Side-chain edits to an antibody Fv against a Planctomycetota ferredoxin

The target was a ferredoxin from Planctomycetota: MCLLLLSFCGQSVTQAEGQLRAVVDREKCNGCETCVDICPEVFAIEDERAVVKLDPLPARLKDCAVEAAGECMAGAITTVEG

The starting Fv, numbered sequentially along each chain, was: VH: QVQLQQSGPELVRPGASVKMSCKASGYTFTSHLMHWVKQRPGQALEWIGMILPRRGRTTLNQKFRGKATLNVDKSSNTAYMQLSSLTSEDSAVYYCARGYPGLRYWGQGTTLTVSS VL: DIQMTQSPASLSASVGETVTITCRASENIFDNLTWYQQKQGKSPQLLVYNANTLAEGVPSRFSGSGSGTQFSLKINSLQPEDFGGYFCQHQFGPPATFGGGTKLEVK

In silico complex, binder last:
């Protein structure tokens, strides 16, 4: 059973836990800057669109990044593990 | 639990101004957009605007520019909306609502009646 | 501004029937379409967000679909508590315009 082996074949499930990443879909992003206002250590504006400047997210910034993704009206920001 | 408690009903005369409040609790007030919505009796909802309390940045529907002003008091976790130069067209229920997901959390509404 | 055209404006149906309400956006809003239920005299309640994601606590007889400019809310096997108002809204960007609403009435 490869999964039990968090220890195991392919990727270990344990190593993926706690590593959260923020991803911006720049095609959807309208540049409203709400994400920068909510979580300025993770997001910045480049070329009138949001970019992620910390990847993966430090544990202390996970909550604000999740909040920023949620408040993105355009739905351009997601948070993913791995 | 997230709660939005709005101020009570208002009865005002044409030409006056009114300021209504929305006190938030149960979440980090400064990290979420606060939206304001108008509903006249039996009619559709109208989006008035939004404010991000952390920096006070507001965005208004152009229809409400010069009519509505949005503010916050971060120390009391309270959002405010002022309506000016009131007419009978301003008689409505006004809601505050917090985003994510959608407009998930709504206040109970403030009824404004503008009567001569 | 993005216009939301919601139809029908009113709809009569019986308990147990399946109904569909539609919204059309004047521009591509991807999946940024939200559905609300509003009982008379009450605040709106979130039903569906991101076009097809049921909000917490919403019965599975509700479902949303669509993307781009065409969206639907389907209610399977209507229950007595489902009669009331329904509104769509886009949140792609300001102004976050609502549809005109649908009044669902018992036949």
């Amino acid at each position: 059973m490869c999964l039990l082996l968090l220890s195991f074949c392919g990727q270990s499930v344990t190593q993926a836990e706690g590593q959260l990443r923020a991803v911006v879909d720049r095609e959807k992003c309208n540049g409203c800057e709400t994400c920068v206002d909510i979580c300025p250590e993770v997001f910045a504006i480049e070329d009138e669109r949001a970019v992620v400047k910390l990847d993966p997210l430090p544990a202390r910034l996970k909550d604000c990044a999740v909040e920023a993704a949620g408040e993105c009206m355009a739905g351009a920001i997601t948070t993913v593990e791995g | 639990q997230v709660q939005l408690q709005q101020s009570g009903p208002e009865l005002v005369r044409p030409g006056a101004s009114v300021k209504m409040s929305c006190k938030a609790s149960g979440y980090t007030f400064t990290s979420h957009l606060m939206h304001w919505v108008k509903q006249r009796p039996g009619q559709a909802l109208e989006w008035i605007g939004m404010i991000l309390p952390r920096r006070g940045r507001t965005t208004l529907n152009q229809k409400f520019r010069g009519k509505a002003t949005l503010n916050v008091d971060k120390s009391s976790n309270t959002a405010y909306m002022q309506l000016s130069s009131l007419t009978s067209e301003d008689s409505a229920v006004y809601y505050c609502a917090r985003g994510y997901p959608g407009l998930r959390y709504w206040g109970q509404g403030t009824t404004l009646t503008v009567s001569s | 501004d993005i216009q939301m055209t919601q139809s029908p404006a009113s709809l009569s149906a019986s308990v147990g029937e399946t109904v569909t309400i539609t919204c059309r956006a004047s521009e591509n809003i991807f999946d940024n379409l939200t559905w609300y239920q509003q009982k008379q005299g009450k605040s709106p309640q979130l039903l569906v967000y991101n076009a097809n994601t049921l909000a917490e606590g919403v019965p599975s007889r509700f479902s949303g679909s669509g993307s781009g400019t065409q969206f639907s809310l389907k209610i399977n096997s209507l229950q007595p508590e489902d009669f009331g108002g329904y509104f769509c809204q886009h949140q792609f960007g300001p102004p976050a315009t609502f549809g005109g609403g649908t009044k669902l009435e018992v036949k």

Every structure and binding outcome described here was predicted by computation rather than measured.

The first variant was VL N32Y/Q91D. VL N32 had rested against target A74 and hydrogen-bonded to its backbone, while VL Q91 lay against target M73. Predicted affinity fell sharply, and the starting design remained the baseline. The complex could not be modelled reliably, but a tyrosine may have been too large to keep the backbone bond, and an aspartate would have put a charge beside a nonpolar methionine.

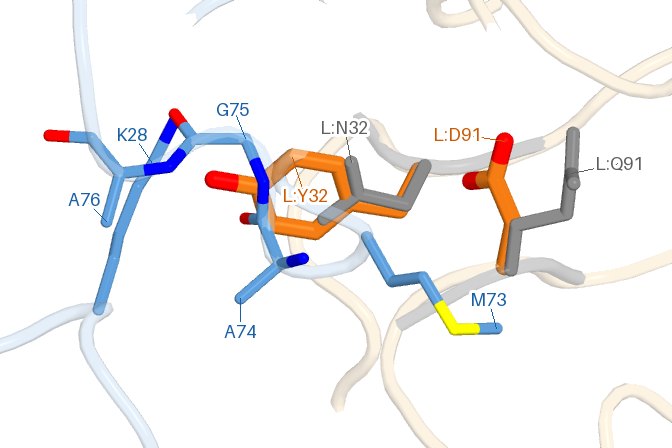
VL N32Y/Q91D is overlaid on the baseline pose near target M73, A74 and G75, with old side chains in gray, new ones in orange and target residues in blue. Here and below, any dashes link polar atoms that lie close in one sampled model; a bond that most other predictions lack is treated as absent in the text.

The next variant paired VH L33E with VL F30M. The leucine had contacted target T34 and E71, and the phenylalanine had leaned on target K28. The calculation strongly disfavored the pair and gave no dependable binding geometry. Repulsion between the new glutamate and target E71 was a plausible cause, although losing the aromatic ring may also have mattered.

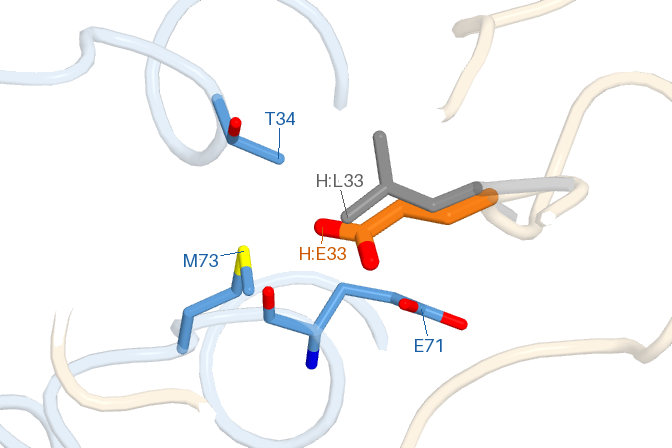
VH L33E is superimposed on the baseline pose beside target T34, E71 and M73.

VH H32Y/L52F replaced a histidine that touched and hydrogen-bonded to target E71, and a leucine that sat against target D37 and I38. This variant was predicted to bind worse. Its placement on the target was uncertain, so crowding by the larger rings and loss of the histidine's bond remained only possibilities.

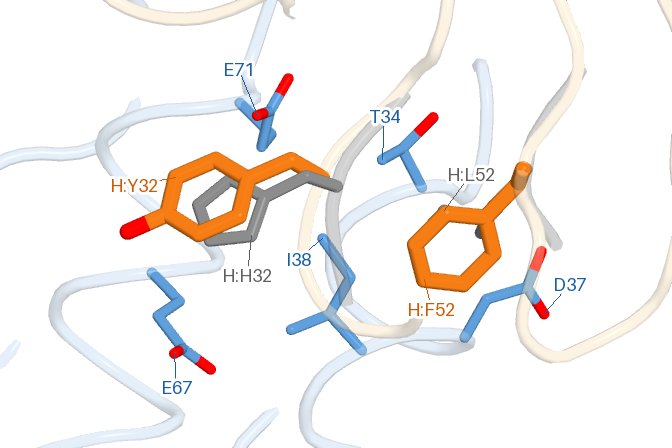
VH H32Y/L52F is laid over the baseline pose with target D37, I38 and E71.

In VH R55Y/R98E, the first arginine had formed a salt bridge with target D37, while the second had only grazed target E71. Predicted binding was weaker, and no trustworthy pose emerged. Removing two positive charges and adding a negative one probably suited this acidic surface poorly.

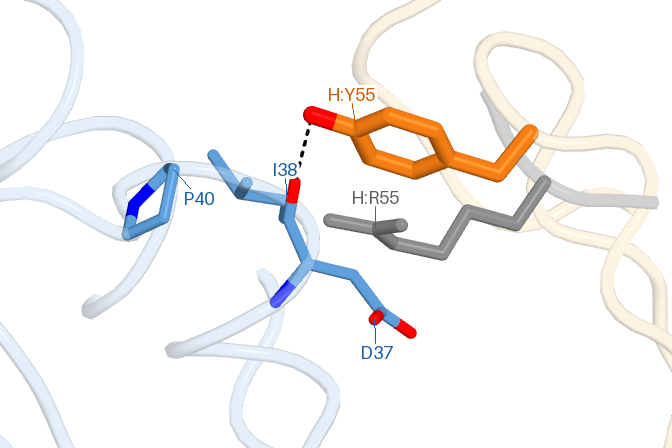
VH R55Y is shown with target D37, I38 and P40.

VH R55S came next, together with VL D31V. Both old residues had made salt bridges, the arginine to target D37 and the aspartate to target K28. These edits were expected to reduce affinity greatly. The model did not settle on a clear arrangement, but neither serine nor valine could have kept an ion pair, which offered a likely explanation.

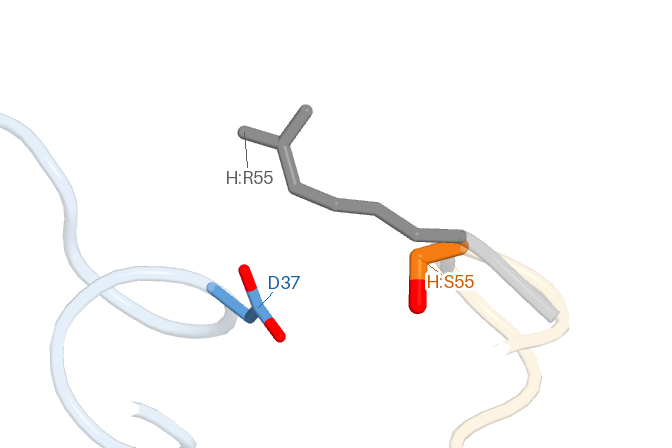
VH R55S is overlaid on the baseline pose next to target D37.

VH T58V/G99K altered a CDR-H2 threonine with no lasting target contact and a CDR-H3 glycine that just brushed target E71. Predicted affinity rose, and the variant became the baseline. VH K99 hydrogen-bonded to the backbone of target G70 and C72, and VL N32 gained a bond to the backbone of target M73. Carbonyl oxygens at the end of a helix are good partners for a lysine, which may explain the gain. VH V58 stayed off the target, though an indirect contribution could not be excluded.

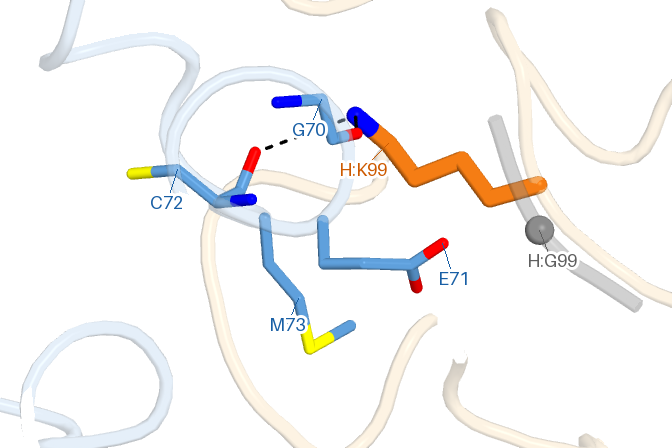
VH G99K is shown with target G70, E71, C72 and M73.

The following variant combined VH S31A/L52Y with VL G93R. The serine had hydrogen-bonded to target E67, the leucine had contacted target D37 and I38, and the glycine had skimmed target N30 and M73. Predicted affinity was essentially unchanged, so the baseline stood. VH Y52 kept the leucine's partners, VL R93 settled against target N30, and VH R55 gained a bond to the backbone of target D37. These gains may have offset the loss of the serine's bond and of the packing between VH H32 and target E71.

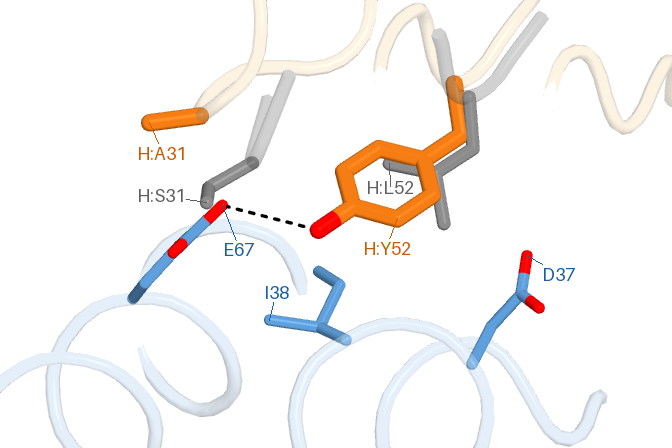
VH S31A/L52Y appears alongside target D37, I38 and E67.

VH L33S/R55S was then tried with VL G93D. In the baseline, VH L33 lay against target T34 and E71 and bonded to the latter through its own backbone. VH R55 only grazed target D37 in that model, as VL G93 did target N30 and M73. The calculation disfavored this set. VH S33 added a hydrogen bond to target E71, VL D93 bonded to target N30, and VH R54 formed a salt bridge with target E67. However, VH positions 32, 33 and 52 lost their packing, suggesting that the polar gains did not repay a looser fit.

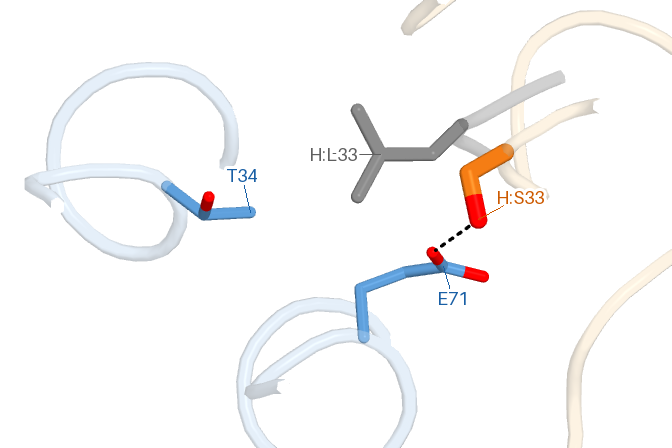
VH L33S is drawn with target T34 and E71.

Another variant joined VH S31T to VL G93Q, replacing the serine bonded to target E67 and the glycine at the fringe of target N30 and M73. It was predicted to bind better and was carried forward as the baseline. The contacts did not explain why. Both new residues touched the target only lightly, and hydrogen bonds were lost from VH H32 to target E71 and from VH K99 to target C72.

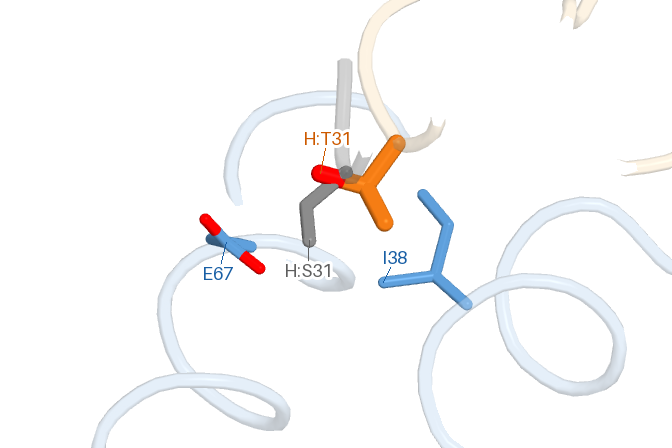
VH S31T is shown near target I38 and E67.

VH R55Y/P101Y/R104D followed. VH R55 now lay against target D37 and formed a salt bridge with it, whereas neither CDR-H3 residue had a consistent target contact. Predicted binding was stronger, making this the new baseline. VH Y101 covered target A69 and G70 and made a backbone-to-backbone hydrogen bond with that glycine. VH Y55 still rested on target D37, VH D104 made no stable contact, and VH K99 traded its bond to target G70 for packing against target E71.

Small residues such as alanine and glycine let a ring approach a helix closely, so VH Y101 was a plausible source of the gain, although it was not tested alone. VH R55Y had also appeared in a disfavored variant, which suggested that the accompanying edits or the changed baseline made the difference.

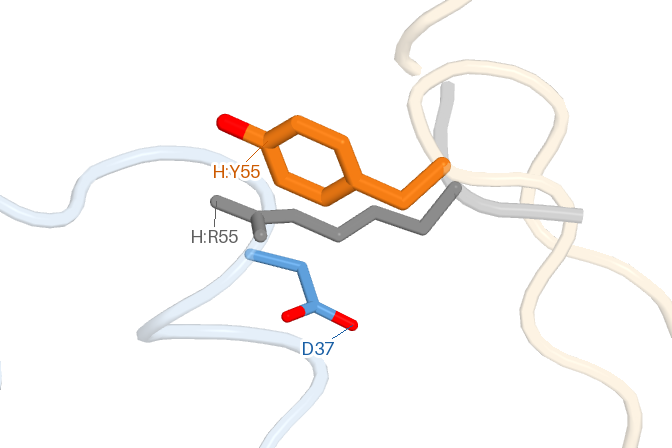
VH R55Y is drawn beside target D37.

VH H32M/L33I changed neighboring CDR-H1 residues. The histidine had contacted target E67 and E71, and the leucine had engaged target E71 through packing and a backbone hydrogen bond. Predicted affinity fell steeply. Both replacements kept their contacts with target E71, but VH M32 no longer reached target E67, and a bond to the backbone of target D37 passed from VH R54 to VH Y55. Such modest shifts did not account for the size of the drop, though the flexible methionine or beta-branched isoleucine may have fitted the loop poorly.

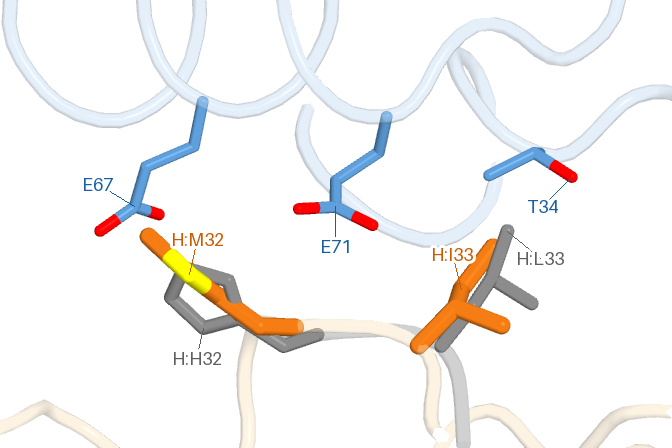
VH H32M/L33I appears with target T34, E67 and E71.

In VL N32F/P94N, the original asparagine had bonded to the backbone of target M73 and A74, and the proline had pressed against target M73. The variant was predicted to bind far worse. VL F32 lay along target M73, A74 and G75 without those bonds, VL N94 lost steady contact, and VL F92 came away from target K28. Both variants with an aromatic ring at VL position 32 had now fared badly, hinting that this stretch of backbone needed a small hydrogen-bond donor, though each carried a second edit.

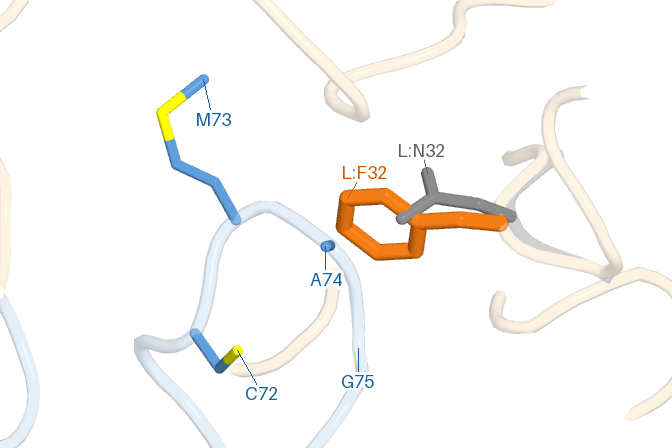
VL N32F is shown with target C72, M73, A74 and G75.

VH K99R/Y101H exchanged the lysine lying against target E71 and the tyrosine covering target A69 and G70. A large fall in predicted affinity resulted. Yet VH R99 bonded to the backbone of target G70, E71 and C72 and also touched target M73. VH H101 kept the backbone bond to target G70 but lost target A69, while VH H32 and L33 lost their packing on target E67 and E71, respectively. The smaller ring, or displacement of CDR-H1 by the arginine, may have outweighed the added bonds.

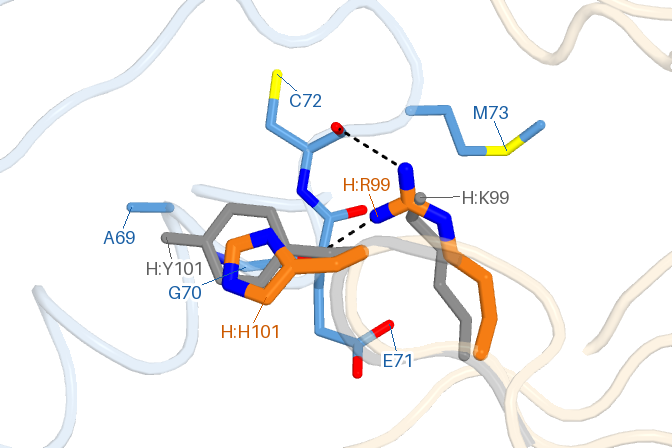
VH K99R/Y101H is drawn against target residues A69 through M73.

VH Y100M was combined with VL Q91Y/A96Y. The VH tyrosine had sat on target G70, the glutamine had contacted target M73, and the alanine had only just reached that methionine. The edits were heavily disfavored by the calculation, and no reliable complex was obtained. Two new tyrosines may have crowded the space for target M73, while VH M100 offered no flat ring to target G70.

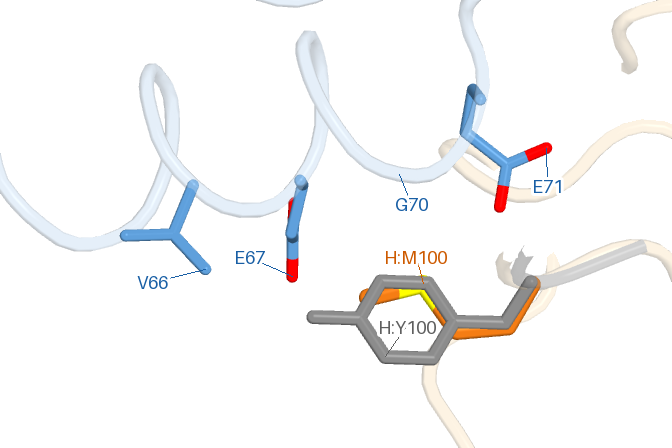
VH Y100M is shown near target V66, E67, G70 and E71.

VH R54S was paired with VL F92P. The arginine had bonded to the backbone of target D37 and I38. The phenylalanine had touched target K28 and A74, with its backbone bonded to target N30. Predicted binding stayed about level, and the baseline was kept. VH S54 lost contact and VL P92 retained only the backbone bond, but VH L33, H35 and K99 all gained packing against target M73, which may have compensated.

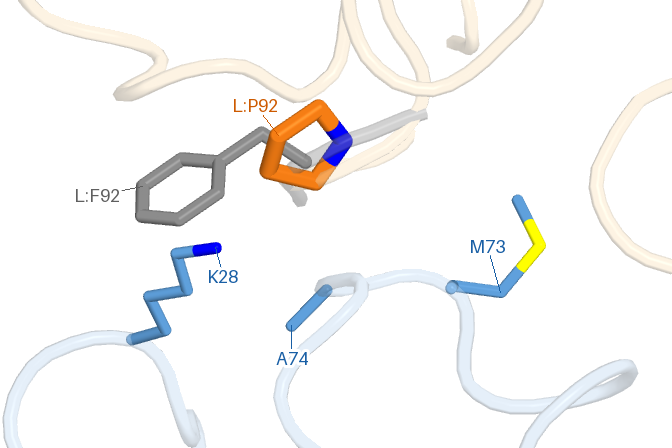
VL F92P appears with target K28, M73 and A74.

The best design overall carried VH S31T/R55Y/T58V/G99K/P101Y/R104D and VL G93Q. It was predicted to bind far better than the starting Fv, with moderate confidence in the modelled interface. Its sequence was: VH: QVQLQQSGPELVRPGASVKMSCKASGYTFTTHLMHWVKQRPGQALEWIGMILPRYGRVTLNQKFRGKATLNVDKSSNTAYMQLSSLTSEDSAVYYCARKYYGLDYWGQGTTLTVSS VL: DIQMTQSPASLSASVGETVTITCRASENIFDNLTWYQQKQGKSPQLLVYNANTLAEGVPSRFSGSGSGTQFSLKINSLQPEDFGGYFCQHQFQPPATFGGGTKLEVK

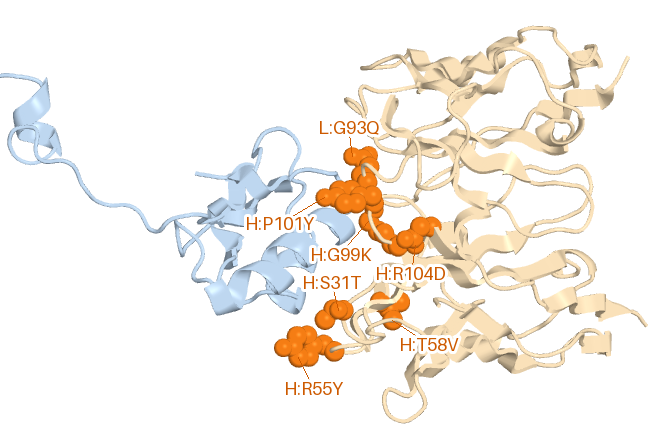
The final complex is shown with the target in pale blue, the binder in pale orange and side chains that differ from the start as orange spheres.

Taken together, the predictions favored a close fit along the target helix spanning E67 to E71. That meant tyrosines at VH 100 and 101 over target G70 and its surroundings, lysine at VH 99, and histidine and leucine at VH 32 and 33 against target E71. VH T31 also hydrogen-bonded to target E67 in the final model. Around target M73 and A74, the favored designs kept a small hydrogen-bond donor at VL 32 and packing from VH M50, VL Q91 and VL P94. Salt bridges from VL D31 to target K28 and from VH R57 to target D37 flanked this core. VH 52, 54 and 55 and VL 92 and 93 accepted substitutions in some combinations.

The calculations disfavored variants that put acidic side chains near target E71 or M73, placed bulky rings at VL 32, 91 or 96, removed salt bridges to target D37 and K28 together, or gave up CDR-H1 packing for extra hydrogen bonds. Because every variant carried several edits, these preferences were firmer for the combinations than for any single position.